The target was a carrier domain-containing protein from Mesorhizobium sp.: MGGMKLIREVYTGVDWPLLDSFGEHRPSRLMQDQVTEAIYAAIEEVNLQLPHEQRLEKSLQTRFFGPDGSGLDSLGLVNLIVLVEQKVEEHAGKSISLVNDEVMSLSDSPFESVAKLSNFITSQLQS

The starting binder was a nanobody, numbered sequentially here: QVQLVESGGGLVQPGGSLRLSCAASGSISSFNIMGWYRQAPGKQRELVAHIIGKAFAIYADSVKGRFTISRDNAKNTVYLQMNSLKPEDTAVYYCNEKQLEYIPSRGTYVTAYDSWGQGTQVTVSS

Predicted structure:
């Protein structure tokens, strides 16, 4: 259902790209892009405090913890998650709580990767 | 202010199992990180497994699928079930607890206390 083009249409007013065929509902791709950008903004801010070799990559495949060279200990992970909450509010205009018992007890943890976290947050904000 | 007492170490054959316990006493925070590190001779201490809060478990890749961390919050006790043990699992295993405090003016958590147990030896002899 469209991508950045739909975002641009929303942001810049009425722009009739003759469109597209499917009676566009653009929200899910737009929202997910905003969520992913918020996660990248959080990563970027955390990276300022890390040595270059410990920095997290801004990629959907990036994992937040594990042996692949993430510079985060468990406290660092908690604070990254808090920063994601803040950036999502800034980028998407919506509040979400991630540091709580319900989310953190999920057996398929949303905190395994950027992609999983982006999907989780997007689904919570659209429900 | 937290005292940590480990138990359950010992000598075991490869492929065997052990269960470690760590009981915490003293001033226990409602939001903490509890779990296990290990240190083999001549090596740096490394993470084995942690629980963040009540149930969020993180494992080192080398133990994932073989080790299970669990927590009895009523007893303030964390357990490490170690299955399919290998000689490279030989180390002193240390319990650790970090009590977290949220600082509203900064929007972040900090470690208010960082406590370590005395260690328990696990030896997997080939």
């Amino acid at each position: 259902m469209g991508g950045m083009k739909l975002i641009r249409e929303v942001y810049t007013g009425v722009d009739w790209p003759l469109l597209d065929s499917f009676g566009e509902h653009r929200p899910s791709r737009l929202m997910q892009d905003q969520v992913t950008e918020a996660i990248y903004a959080a990563i970027e801010e955390v990276n300022l405090q890390l040595p270059h070799e410990q920095r997290l990559e801004k990629s959907l495949q990036t994992r937040f913890f594990g042996p692949d060279g993430s510079g985060l200990d468990s406290l660092g992970l908690v604070n990254l998650i808090v920063l994601v909450e803040q950036k999502v509010e800034e980028h998407a205009g919506k509040s979400i709580s991630l540091v709580n018992d319900e989310v953190m007890s999920l057996s398929d943890s949303p905190f395994e990767s950027v992609a999983k976290l982006s999907n989780f947050i997007t689904s919570q904000l659209q429900s | 202010q937290v005292q940590l007492v480990e138990s359950g170490g010992g000598l075991v054959q490869p492929g065997g199992s052990l269960r470690l316990s760590c009981a915490a006493s003293g001033s226990i925070s409602s939001f903490n990180i509890m779990g296990w590190y290990r240190q083999a001779p001549g090596k740096q201490r490394e993470l084995v497994a942690h629980i963040i809060g009540k149930a969020f478990a993180i494992y080192a890749d080398s133990v994932k699928g073989r080790f299970t961390i669990s927590r009895d919050n009523a007893k303030n006790t964390v357990y490490l079930q170690m299955n399919s043990l290998k000689p490279e699992d030989t180390a002193v295993y240390y319990c650790n607890e970090k009590q977290l405090e949220y600082i509203p003016s900064r929007g972040t958590y900090v470690t208010a206390y960082d406590s370590w147990g005395q260690g328990t030896q696990v030896t997997v002899s080939s």

All structures and binding changes were computed, and none was checked by experiment.

The first step changed the binder's phenylalanine 56 to tyrosine and threonine 108 to arginine. If both were introduced, the prediction went, binding would weaken greatly. In CDR2, Phe56 had nestled among the target's hydrophobic Phe65, Leu77, Met104 and Phe111. Tyrosine hydrogen-bonded to target Ser109 but left Phe65 and Leu77, suggesting that its hydroxyl suited this greasy patch poorly. In CDR3, Arg108 only grazed target Asn79, where threonine had rested, and binder Lys54 lost its salt bridge to target Asp101.

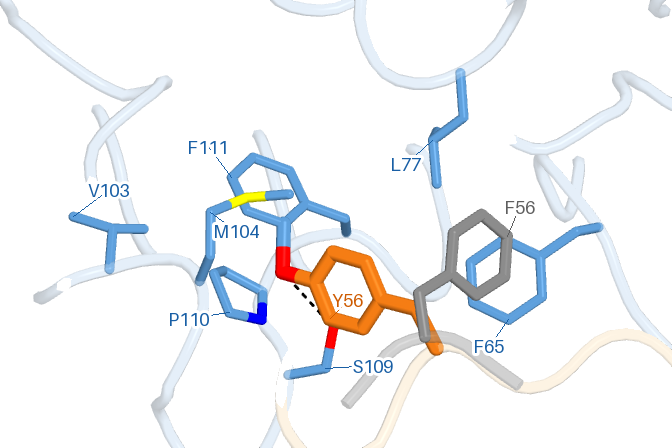
Phenylalanine 56 to tyrosine near target Phe65, Ser109 and Phe111, with the old side chain gray, the new one orange and target residues blue. Here and below, any dashes link polar atoms that lie close in one sampled model; the text counts only contacts that most of the models share.

For phenylalanine 31 to glutamate with phenylalanine 56 to leucine, the predicted outcome was a large loss against the parent, still the starting design. In CDR1, Phe31 had covered target Val78 and Val99, which offer a charge nothing to pair with, and glutamate found no lasting contact. Leu56 kept only Phe111 of the target's hydrophobic patch, and the binder's Lys54 salt bridge disappeared again. Either swap could have been responsible.

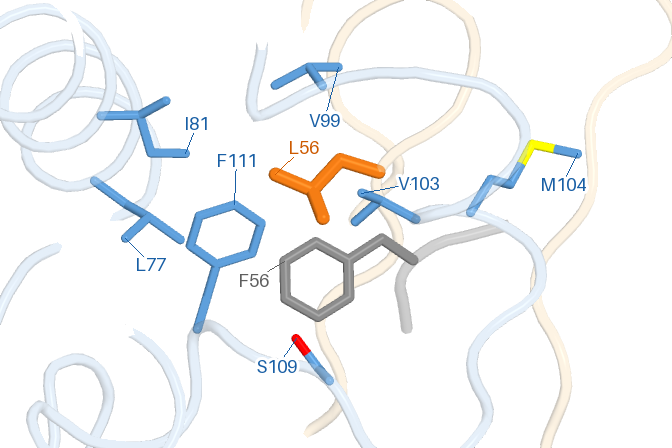
Phenylalanine 56 to leucine, with target Leu77, Met104 and Phe111.

Changing phenylalanine 31 to proline and tyrosine 109 to phenylalanine sharply weakened predicted binding. In CDR3, Phe109 preserved tyrosine's contacts with target Val78 and Val82 and its backbone hydrogen bond to Asn79. Pro31, however, let go of the target, and binder Ile52 slipped off target Met104, making proline the likelier cause.

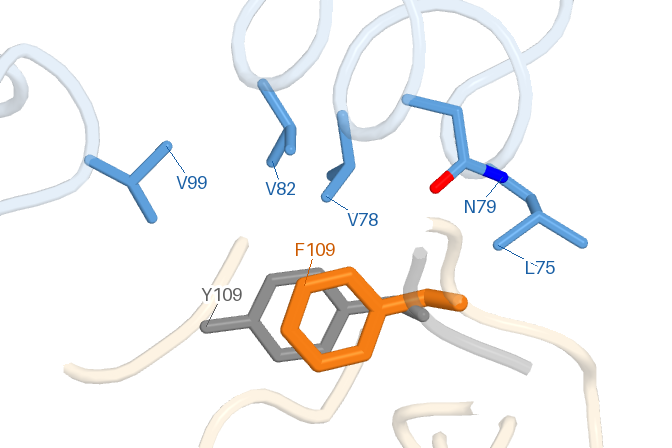
Tyrosine 109 to phenylalanine, with target Val78, Asn79 and Val82.

The variant changing isoleucine 52 to valine was predicted to perform far worse than the parent. This CDR2 isoleucine had reached target Ser74, Val78 and Met104, whereas valine, one carbon smaller, reached only Met104. Binder Ala55 and Asp61 also parted from target Ser105 and Pro67, respectively. The extra reach apparently helped seat the loop.

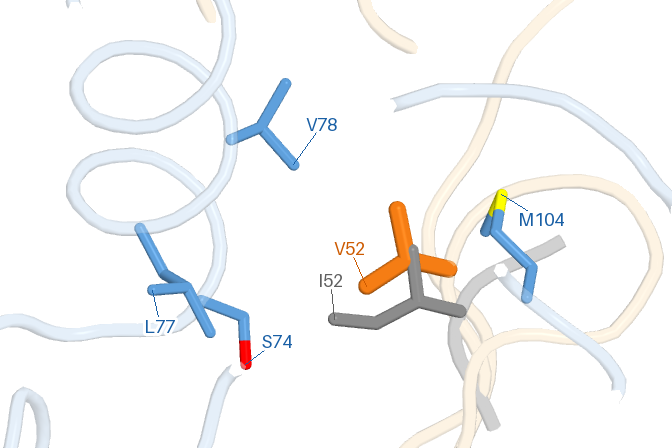
Isoleucine 52 to valine, with target Ser74, Val78 and Met104.

Next came histidine 50 to aspartate and alanine 57 to threonine, both in CDR2. With these introduced, binding was expected to improve. Asp50 kept histidine's hydrogen bond to target Ser74 and also fitted snugly against that serine, as binder Ile58 now did. A carboxylate is a good partner for a hydroxyl, and Thr57 merely brushed target Phe65, but neither swap was tested alone. This design became the parent.

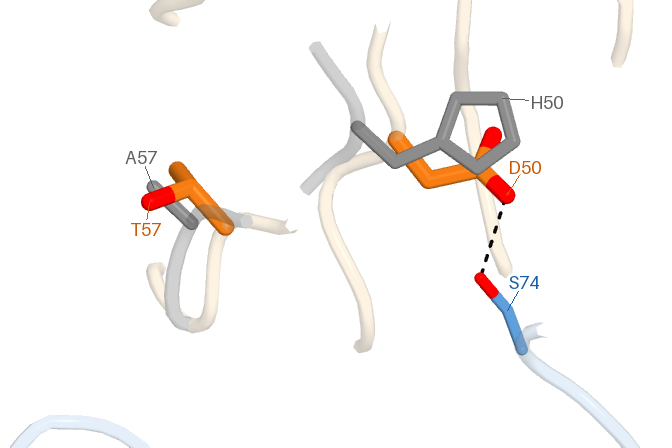
Histidine 50 to aspartate and alanine 57 to threonine, with target Ser74.

The computed outcome for threonine 57 to glycine with isoleucine 58 to leucine was a loss against that new parent. Leu58 retained target Phe65 and Ser74 and added Leu77, while Gly57 gave up only a faint touch on Phe65. The contacts did not explain the loss, though glycine may have loosened CDR2.

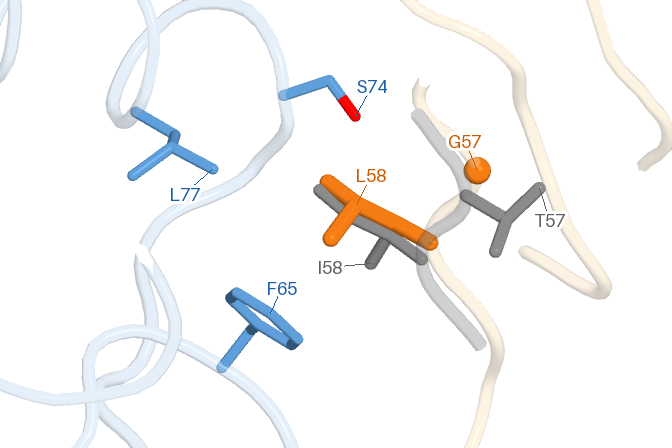
Isoleucine 58 to leucine and threonine 57 to glycine, with target Phe65, Ser74 and Leu77.

Swapping phenylalanine 31 to isoleucine and glycine 107 to aspartate weakened modelled binding. Ile31 lost target Val78 and scarcely reached Val99. In CDR3, Asp107 lay against target Gln86 and hydrogen-bonded to it, replacing glycine's backbone bond. Binder Leu100 gained target Val78, and binder Thr108 traded packing for a hydrogen bond at target Asn79. These additions may not have repaid the lost ring or glycine's backbone freedom.

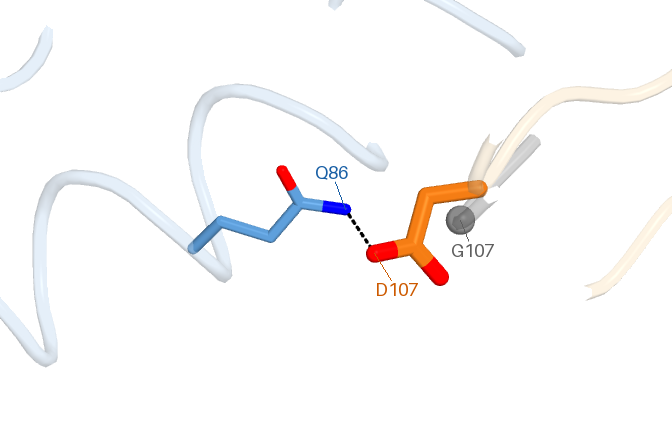
Glycine 107 to aspartate, with target Gln86.

Against the target, the lysine 54 to asparagine variant performed worse than the parent in the prediction. This CDR2 lysine had lain against target Asp101 and formed a salt bridge, whereas neutral asparagine offered only a hydrogen bond. Charge pairing therefore seemed valuable in this parent.

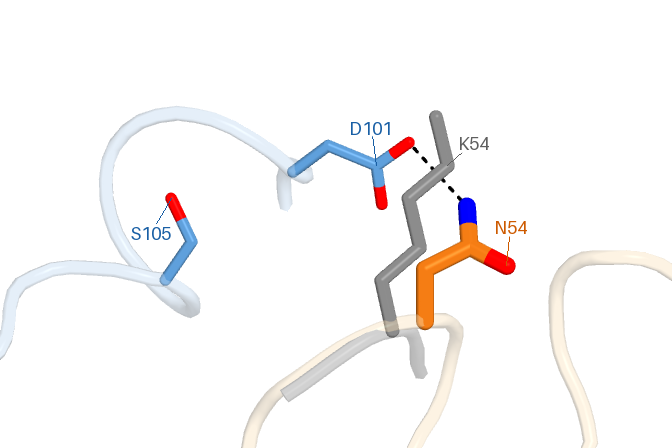
Lysine 54 to asparagine, with target Asp101 and Ser105.

If phenylalanine 56 to isoleucine was introduced, binding was predicted to improve. Isoleucine held target Phe65 and Phe111 but released Leu77 and Met104, and a few other contacts faded. In exchange, binder Ser29 hydrogen-bonded to target Asp101, while target Met104 gained contact with binder Phe31 and a backbone-to-backbone hydrogen bond with binder Lys54. Perhaps isoleucine's compact shape, branched nearer the backbone than leucine's, let the loops settle differently. The swap was carried forward.

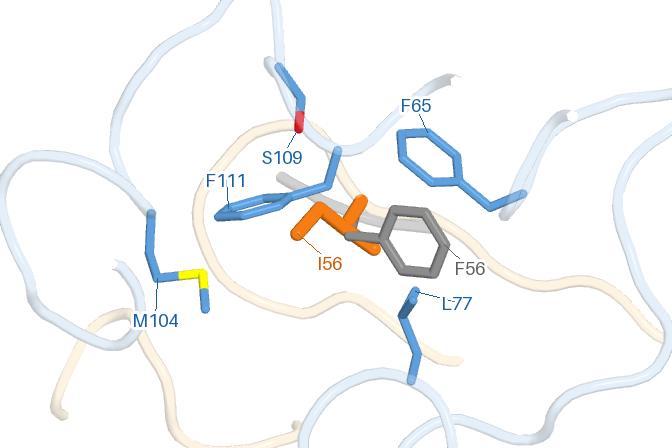
Phenylalanine 56 to isoleucine, with target Phe65, Leu77, Met104 and Phe111.

For serine 29 to glycine with leucine 100 to methionine, the predicted outcome was a wash. Gly29 in CDR1 lost the bond to target Asp101, and Met100 in CDR3 only skimmed target Leu75, where leucine had engaged both Leu75 and Val78. Binder Ile56 picked up target Met104, and binder Lys54 moved its backbone bond to target Ser105, possibly compensating. The parent stayed.

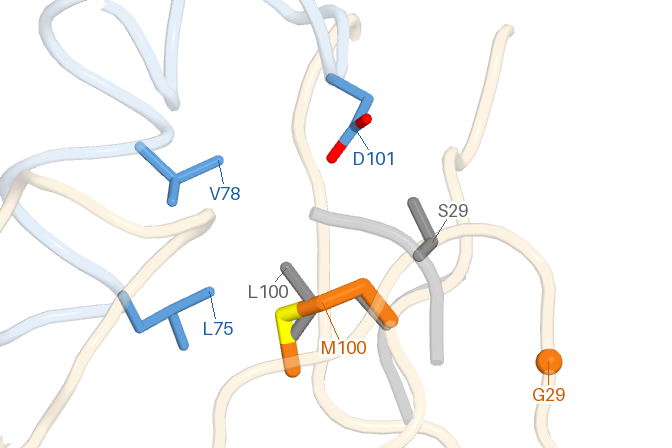
Leucine 100 to methionine and serine 29 to glycine, with target Leu75, Val78 and Asp101.

Changing leucine 100 to valine weakened predicted binding. The shorter side chain lost target Val78 and hardly met Leu75. Methionine had shed the same contacts without a net penalty, so either its greater length or the other changes in that step may have made the difference.

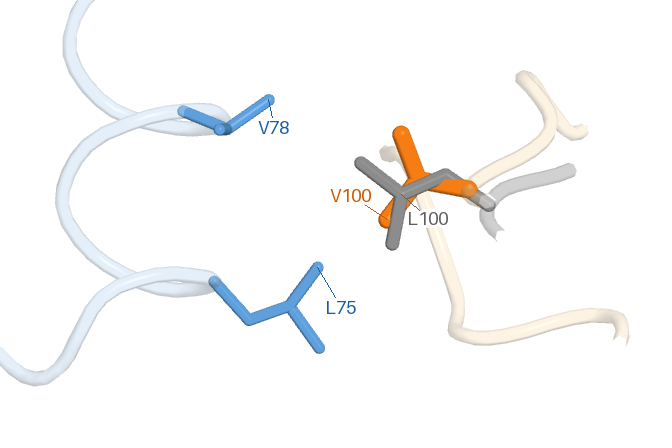
Leucine 100 to valine, with target Leu75 and Val78.

The variant combining serine 30 to isoleucine and threonine 108 to glutamine was modelled on par with the parent and was not kept. In CDR1, Ile30 replaced serine's hydrogen bonds to target Asp101 with packing against Asp101 and Met104, while Gln108 stayed against target Asn79. Binder Ser29 lost its bond to Asp101 too, and binder Tyr109 left target Val99. The new packing seemed roughly to offset these losses.

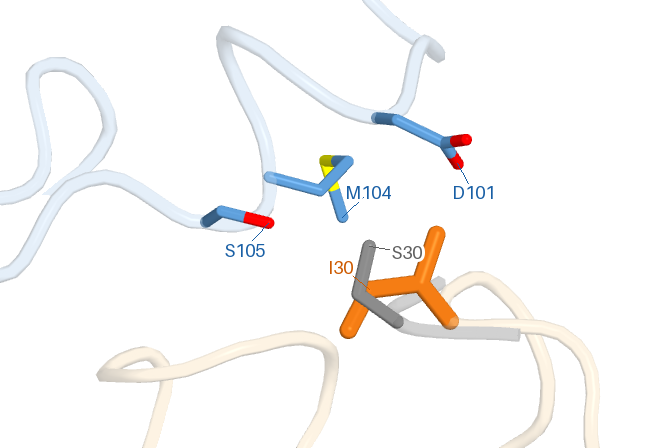
Serine 30 to isoleucine, with target Asp101, Met104 and Ser105.

The next step changed phenylalanine 31 to valine and glycine 53 to asparagine. If both went in, binding was expected to improve. Val31 sat against target Val78 and Val99, where phenylalanine had lately met Val99 and Met104. In CDR2, Asn53 leaned on Met104, which glycine had only grazed, and hydrogen-bonded to target Asp101. Binder Ser30 gained a backbone-to-backbone bond with Asp101 and binder Ile52 reached target Leu77, although the binder's Ser29 and Lys54 lost their respective bonds to Asp101 and Met104. The swaps may have cooperated, with asparagine taking over Met104 from the departed ring. Both entered the parent.

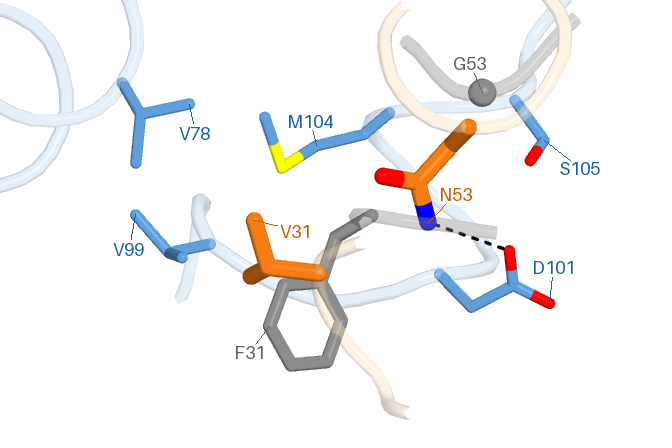
Phenylalanine 31 to valine and glycine 53 to asparagine, with target Val78, Val99, Asp101 and Met104.

The computed outcome for lysine 54 to alanine with tyrosine 109 to arginine was a loss. Ala54 still touched target Ser105 but lacked lysine's backbone bond to it. Tyr109 had covered target Val78, Val82 and Val99 and bonded to Asn79, whereas arginine just brushed Asn79. Binder Tyr102 and Val110 moved onto target Val82, but were probably a poor substitute for the ring.

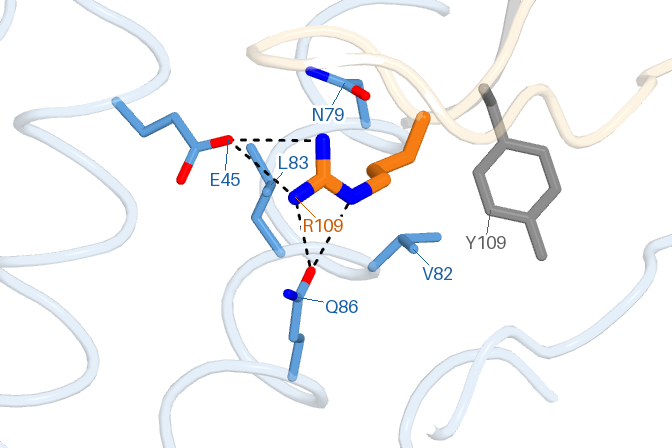
Tyrosine 109 to arginine, with target Asn79, Val82 and Gln86.

The variant pairing isoleucine 52 to phenylalanine with tyrosine 109 to arginine was predicted to perform far worse than the parent. Phe52 kept target Val78 and gained Met104 but lost Ser74 and Leu77. Arg109 now lay along target Val82 and Leu83 and hydrogen-bonded to Gln86, away from Val78 and Val99. Binder Val31 lost those two valines as well, and binder Ser30 lost its backbone bond to target Asp101. The bulky ring may have displaced CDR1, though its effect was not isolated.

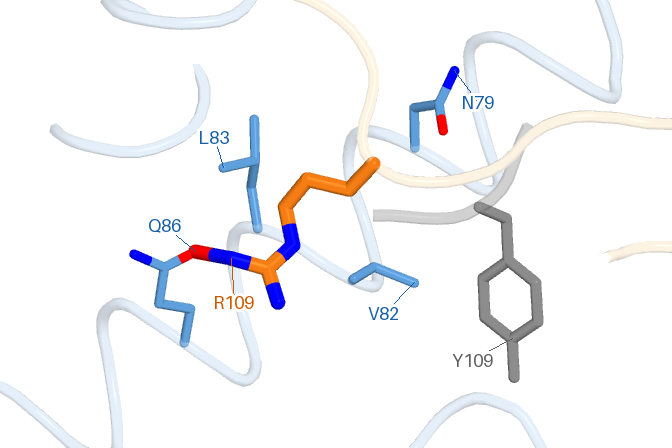
Tyrosine 109 to arginine, with target Val82, Leu83 and Gln86.

The best design overall carried Val31, Asp50, Asn53, Ile56 and Thr57. It had a confidently modelled interface and was predicted to bind far better than the start: QVQLVESGGGLVQPGGSLRLSCAASGSISSVNIMGWYRQAPGKQRELVADIINKAITIYADSVKGRFTISRDNAKNTVYLQMNSLKPEDTAVYYCNEKQLEYIPSRGTYVTAYDSWGQGTQVTVSS

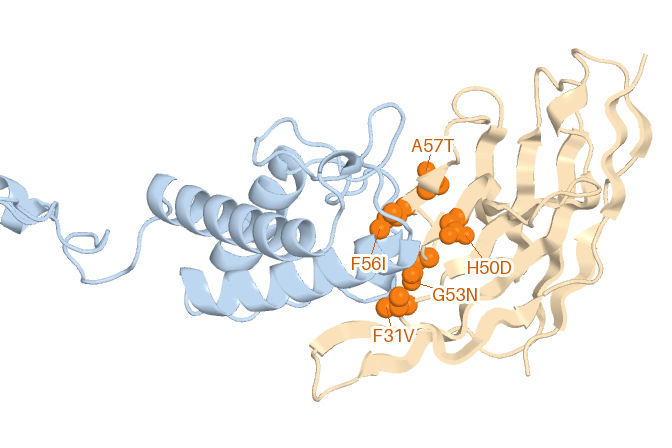
The final complex, with the target pale blue, the binder pale orange and side chains that differ from the start as orange spheres.

Taken together, the predictions favored compact, branched hydrophobic side chains on the binder: Ile52 against target Ser74, Leu77 and Val78, Ile56 against target Phe65, Met104 and Phe111, and Val31 against target Val78 and Val99. In CDR3, they favored keeping leucine at 100 and an aromatic ring at 109 over the target's valines. Around this core, the preferred binder made hydrogen bonds from Asp50 to target Ser74 and from Ser30 and Asn53 to target Asp101, plus backbone bonds from Lys54, Gly107 and Tyr109 to target Ser105, Gln86 and Asn79, respectively. Support for the binder's Val31, Asp50 and Asn53 came only from paired swaps.

The clearest things to avoid in the binder were shortening position 52 or 100 to valine and replacing Lys54 with asparagine while it held a salt bridge. Less certainly, since they came in pairs, the predictions disfavored glutamate, proline or isoleucine at 31, phenylalanine at 52, tyrosine or leucine at 56, and arginine at 109. Even among hydrophobic side chains, this target appeared to be particular about shape.